Substitutions in an antibody Fv against a Microbacterium DUF2470 domain-containing protein

Target sequence: MTLHFEADVVHAVLAHLNDDHAEASRAIVHAFADATASDVSMVGLDGDGGDWEYTDAAGDVVHTRIPWPHEVTERDEVRDTFDALHARARERLGGRPHSR

Starting Fv, with heavy (HC) and light (LC) chains each numbered sequentially: VH: EVQLVQSGAEVKKPGSSVKVSCKASGGTFSLSSISWVRQAPGQGLEWMGGILLYFRQTNYAQKFQGRVTITADESTSTAYMELSSLRSEDTAVYYCARRPLDLPNQPPSWGQGTLVTVSS VL: NFMLTQPHSVSESPGKTVTISCTRSSGSIGSSSVYWYQQRPGSAPTTVIYRNNQRPSGVPDRFSGSIDSSSNSASLTISGLKTEDEADYYCQSYDNSVDSVVFGGGTKLTVL

Every structure and binding outcome here is a prediction from a computed model of the interface, not a measurement.

1. If HC F55W is made, binding is likely to be far poorer. HC Phe55, in CDR-H2, nestles among target Val13, His16, Leu17, Val78 and Arg79, whereas the tryptophan variant cannot be placed reliably. The larger ring probably overfills that space. The starting Fv remains the template, meaning the best design so far.

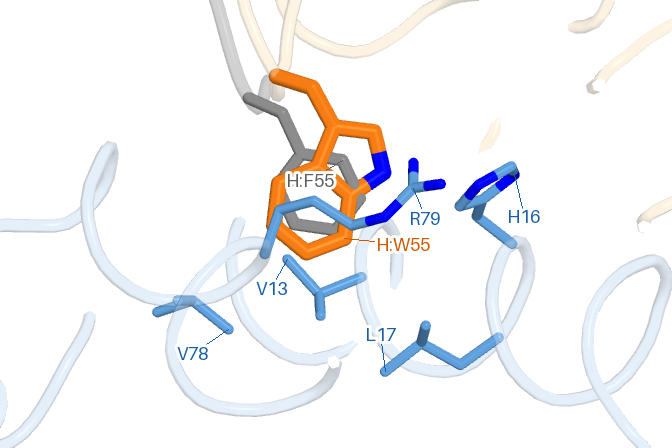
HC F55W, with the old side chain gray, the new one orange, and target Val13, His16, Leu17, Val78 and Arg79 blue. Dashes in these pictures mark polar contacts in a single prediction; a bond that most other predictions lack is treated as absent in the text.

2. Following HC R99H, the modelled complex shows essentially unchanged binding. This CDR-H3 arginine forms salt bridges with target Asp19 and Asp20, while histidine only grazes Asp19. The contacts don't explain why losing those bridges costs so little. The template keeps arginine.

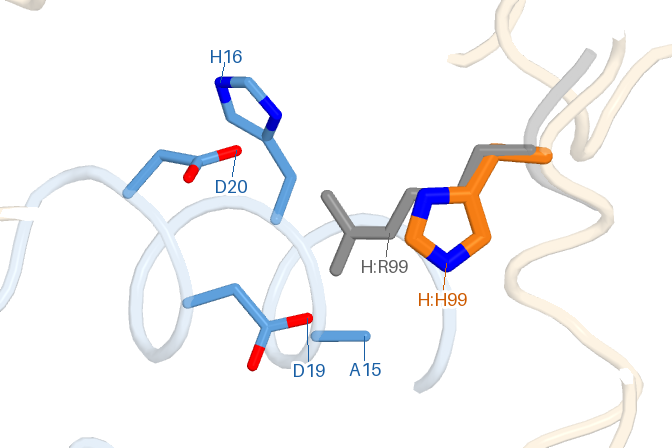
HC R99H beside target Ala15, His16, Asp19 and Asp20.

3. The HC D102G variant is expected to lose affinity. HC Asp102, in CDR-H3, only brushes target His11 and Ala12, yet with glycine the binding pose becomes uncertain. The aspartate may help position the loop, and it is retained.

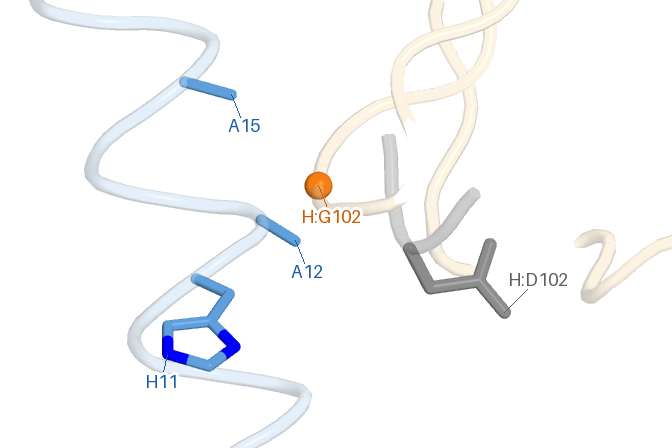
HC D102G near target His11, Ala12 and Ala15.

4. The HC L31R variant's predicted binding parallels the template's. In CDR-H1, leucine rests on target Asp8, Val9 and Ala12. Arginine gives up Val9 but adds a salt bridge to Asp8 and hydrogen bonds to that residue's backbone and to target His11. Losses elsewhere, including the bridge from HC Arg56 to target Asp76, may cancel the gains. Leucine stays.

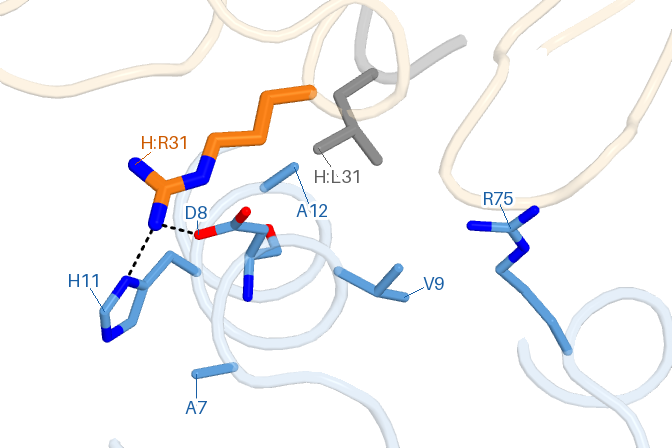
HC L31R with target Asp8, Val9, His11 and Ala12.

5. If you make LC S32Y and LC D99Y together, predicted binding goes down sharply. In the template, LC Ser32 (CDR-L1) hydrogen-bonds to the backbone of target Asp20, and LC Asp99 (CDR-L3) pairs with target Arg79. The double variant has no dependable pose. Added bulk, lost charge or both could be responsible, and neither substitution is kept.

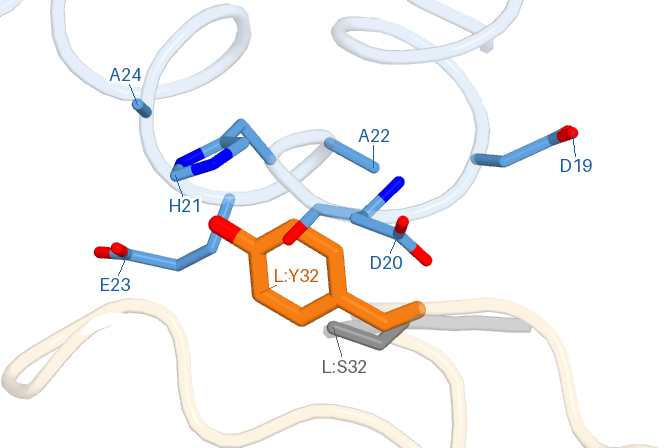
LC S32Y laid onto the earlier design's pose, beside target Asp19 through Ala24.

6. HC Y54F is predicted to strengthen binding. The CDR-H2 tyrosine lies against target His16 and hydrogen-bonds to it. Phenylalanine keeps the packing, loses that bond and gains one from its backbone to target Arg75. Removing the hydroxyl may let the loop settle more comfortably. This variant becomes the template.

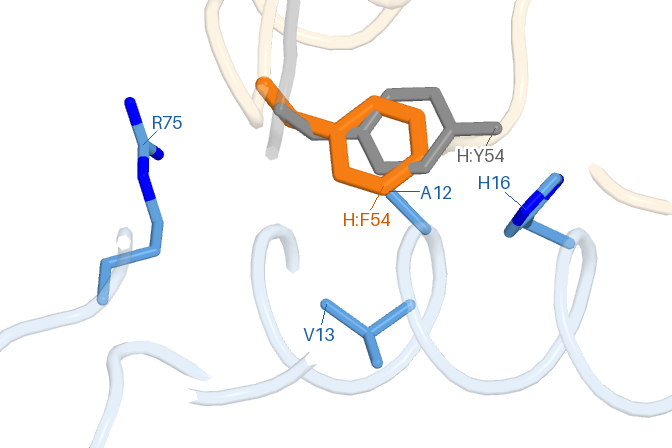
HC Y54F among target Ala12, Val13, His16 and Arg75.

7. If LC G30V is made, binding is likely to be comparable. Glycine and valine both just skim target Ala22 and Arg26, so the extra hydrophobic bulk in CDR-L1 apparently finds little to bury against. The template is unchanged.

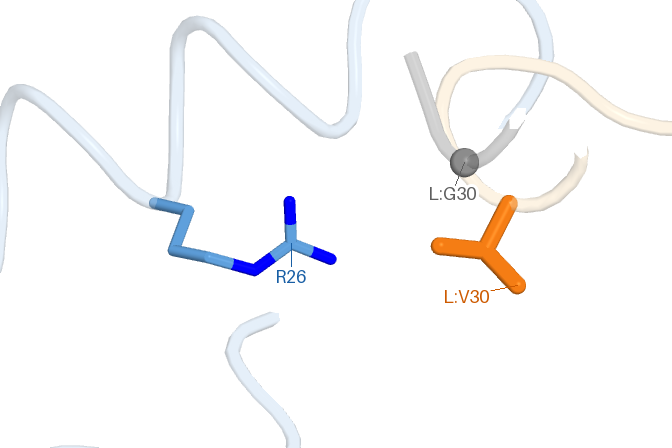
LC G30V next to target Arg26.

8. Following HC L52F, the complex shows about the same computed binding. Leucine and phenylalanine at this CDR-H2 position both lean on target His16. The ring finds no new partner, and LC Asn96 loses its hydrogen bond to the backbone of target Asp20. Leucine is retained.

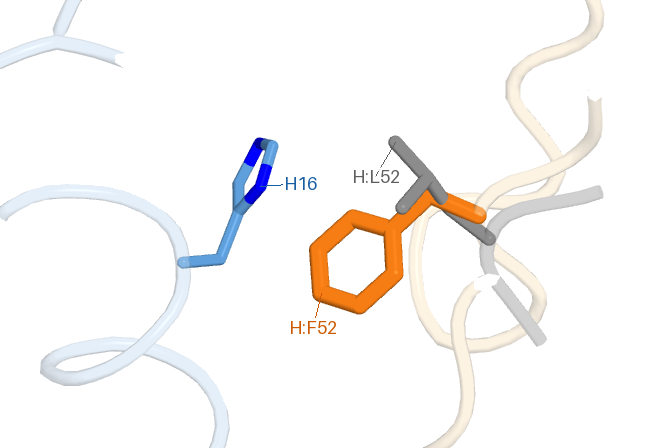
HC L52F against target His16.

9. The HC L52I variant is expected to keep the template's affinity. Isoleucine preserves the contact with target His16, suggesting that several hydrophobic shapes will do. As in the previous two variants, HC Phe54 shifts from target His16 toward Val9 and Arg75 with no evident penalty. Isoleucine is not adopted.

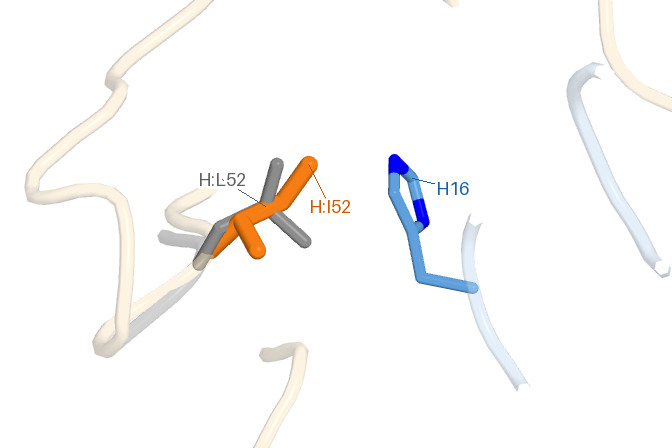
HC L52I against target His16.

10. With HC F55H and LC S31V, predicted binding falls far short of the template's. HC Phe55 normally sits among target Val13, His16, Val78 and Arg79, and LC Ser31 shares a backbone hydrogen bond with target Ala22. No trustworthy pose emerges for the variant. A smaller, polar ring probably suits the valines poorly, though the CDR-L1 change could also contribute. Both are dropped.

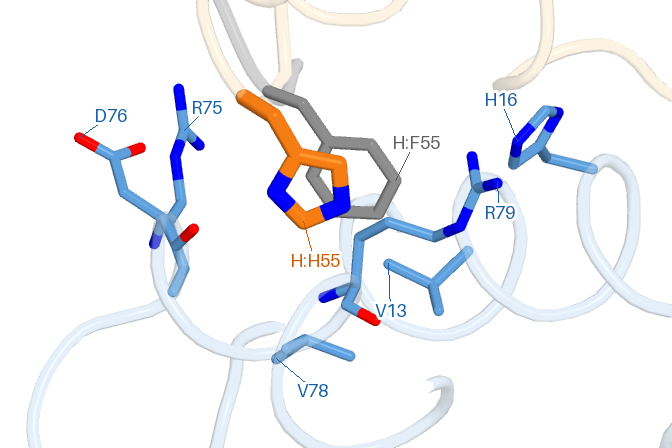
HC F55H amid target Val13, His16, Val78 and Arg79.

11. If you make HC D102K, predicted binding goes down. Aspartate lightly touches target Asp8 and Ala12, and lysine is similarly marginal at His11, Ala12 and Ala15. Elsewhere, HC Leu101 comes off target Ala15, and HC Phe54 loses its hydrogen bond to target Arg75. Since glycine also fares worse, an indirect effect on the loop seems plausible. Aspartate stays.

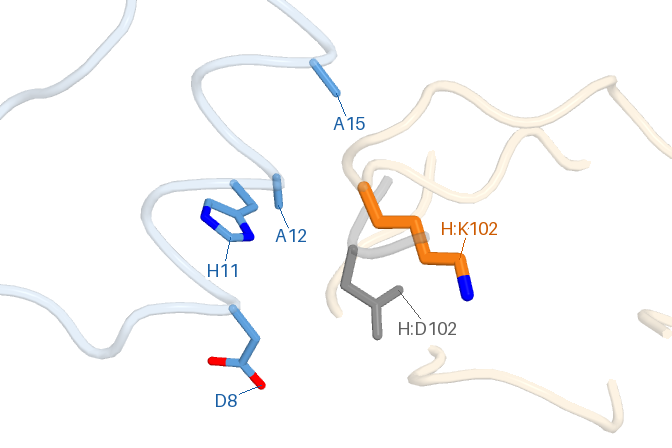
HC D102K near target Asp8, His11, Ala12 and Ala15.

12. HC R99M with LC G30N is predicted to weaken binding. Methionine gives up arginine's salt bridge to target Asp20 and finds no lasting contact, while the asparagine's backbone gains a hydrogen bond to target Arg26. The lost bridge alone is an incomplete explanation, because histidine is tolerated at HC 99. Neither substitution can be singled out, and neither is carried forward.

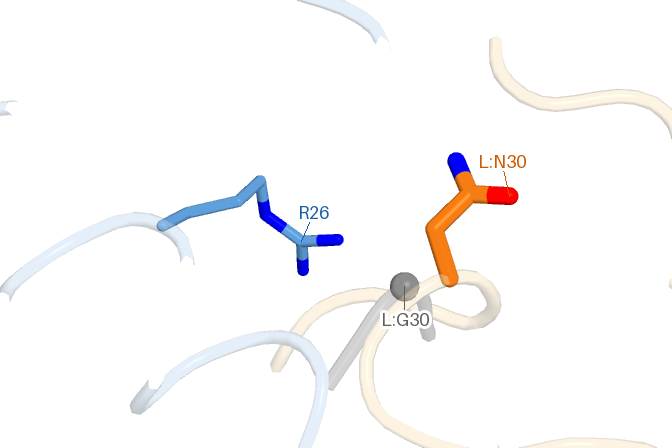
LC G30N next to target Arg26.

13. If LC S33A and LC N96S are made, binding is likely to be better. In CDR-L1, alanine loses serine's side-chain hydrogen bond to target Asp19 but keeps the packing and the backbone-to-backbone bond. In CDR-L3, serine stays against target His21 without asparagine's bond to the Asp20 backbone. LC Asp99 gains a hydrogen bond to target His21. Smaller side chains may allow a closer fit, but their separate effects are unknown. Both enter the template.

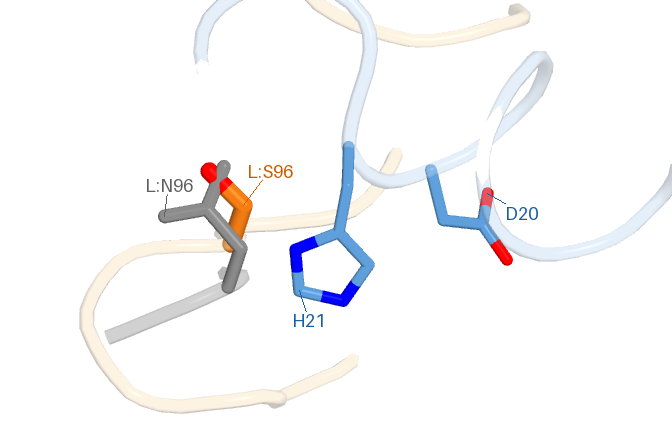
LC N96S beside target Asp20 and His21.

14. Following HC R56G, modelled binding is about unchanged. Glycine abandons the CDR-H2 arginine's packing and salt bridge with target Asp76, while LC Tyr94 picks up contact with target His16. The bridge therefore looks dispensable, although the template keeps arginine.

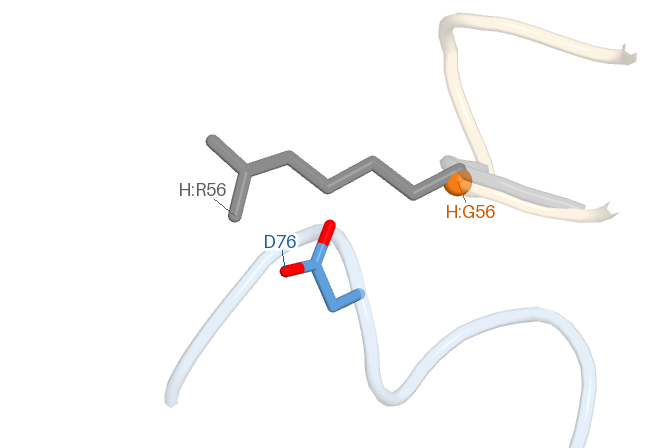
HC R56G near target Asp76.

15. The LC S31D variant is expected to gain affinity. Serine in this template scarcely reaches target Ala22 and Glu23, whereas aspartate forms a salt bridge with target Arg26. Giving that helical arginine an acidic partner probably explains the gain, even though HC Asp102 now sits near the like-charged target Asp8. This variant is the new template.

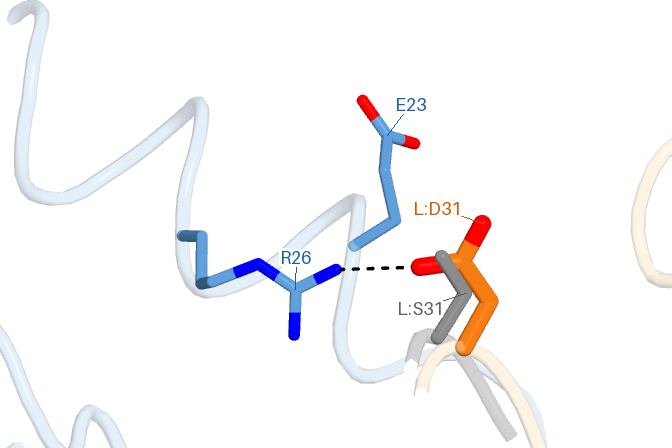
LC S31D with target Glu23 and Arg26.

16. The LC S32I variant's predicted binding underperforms the template's. Serine makes glancing contact with target Asp19 and Asp20, and isoleucine holds none consistently. Neighbouring LC Ala33 also loses its backbone hydrogen bond to target Asp19, suggesting that the branched side chain displaces CDR-L1. Serine is kept.

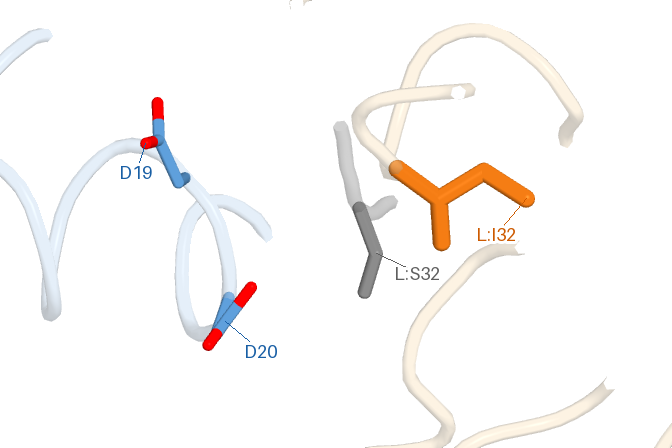
LC S32I beside target Asp19 and Asp20.

17. If you make HC L52R, predicted binding drops. Arginine rests on target His16 as leucine does, but it brings a positive charge close to target Arg79. Repulsion is a reasonable explanation, given that uncharged phenylalanine and isoleucine are tolerated. The template keeps leucine.

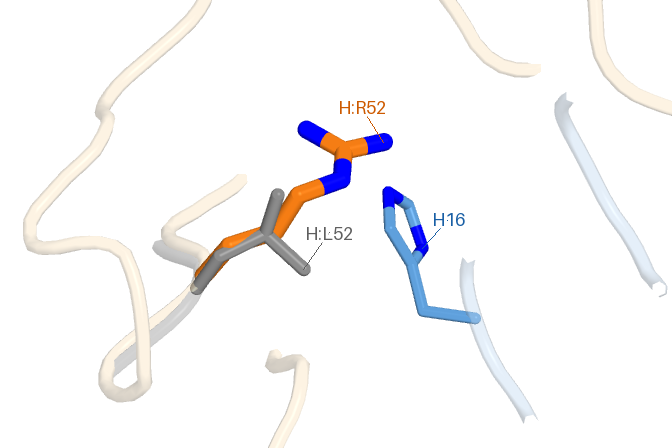
HC L52R against target His16.

18. HC R56K is predicted to leave binding about the same. Lysine preserves the salt bridge to target Asp76 and also packs against it. Together with the glycine result, this suggests a permissive position. The template does not change.

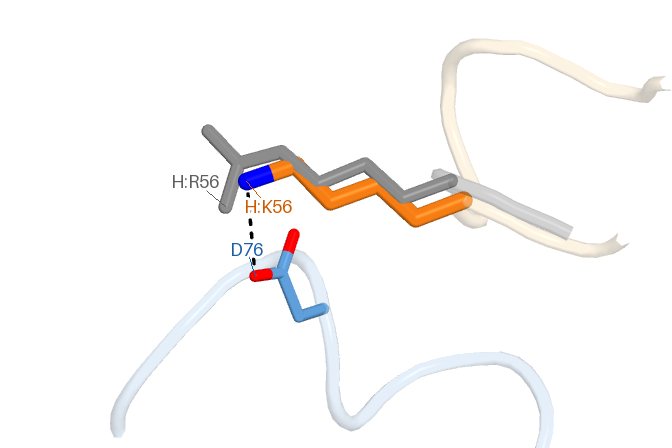
HC R56K near target Asp76.

The best design overall is variant 15, carrying HC Y54F with LC S31D, S33A and N96S. Its predicted binding is far better than the starting Fv's, and its interface is modelled with confidence.

Final sequence: VH: EVQLVQSGAEVKKPGSSVKVSCKASGGTFSLSSISWVRQAPGQGLEWMGGILLFFRQTNYAQKFQGRVTITADESTSTAYMELSSLRSEDTAVYYCARRPLDLPNQPPSWGQGTLVTVSS VL: NFMLTQPHSVSESPGKTVTISCTRSSGSIGDSAVYWYQQRPGSAPTTVIYRNNQRPSGVPDRFSGSIDSSSNSASLTISGLKTEDEADYYCQSYDSSVDSVVFGGGTKLTVL

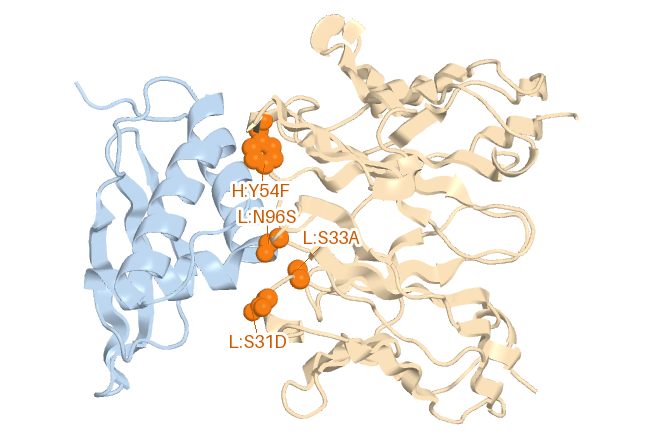
The whole final complex, with the target pale blue, the binder pale orange and side chains that differ from the start as orange spheres.

On the heavy chain, the predictions favor hydrophobic side chains against the target's helices. HC Phe55 appears central, fitting among target Val13, His16, Val78 and Arg79. Beside target His16, phenylalanine is preferred to tyrosine at HC 54, and HC 52 accepts leucine, isoleucine or phenylalanine. HC Asp102 is worth keeping despite its sparse contacts.

On the light chain, they favor small residues along target Asp19 to His21: LC Ser32, plus LC Ala33 and Ser96 as a pair. An aspartate at LC 31 complements target Arg26, and LC Asp99 pairs with target Arg79, though it is never tested alone. Salt bridges are not equally valuable, since HC R56G and HC R99H each give them up at little predicted cost.

The predictions argue against tryptophan at HC 55, positive charge at HC 52, glycine or lysine at HC 102, and bulk at LC 32. Histidine at HC 55 and methionine at HC 99 are also suspect, but only on the evidence of double substitutions.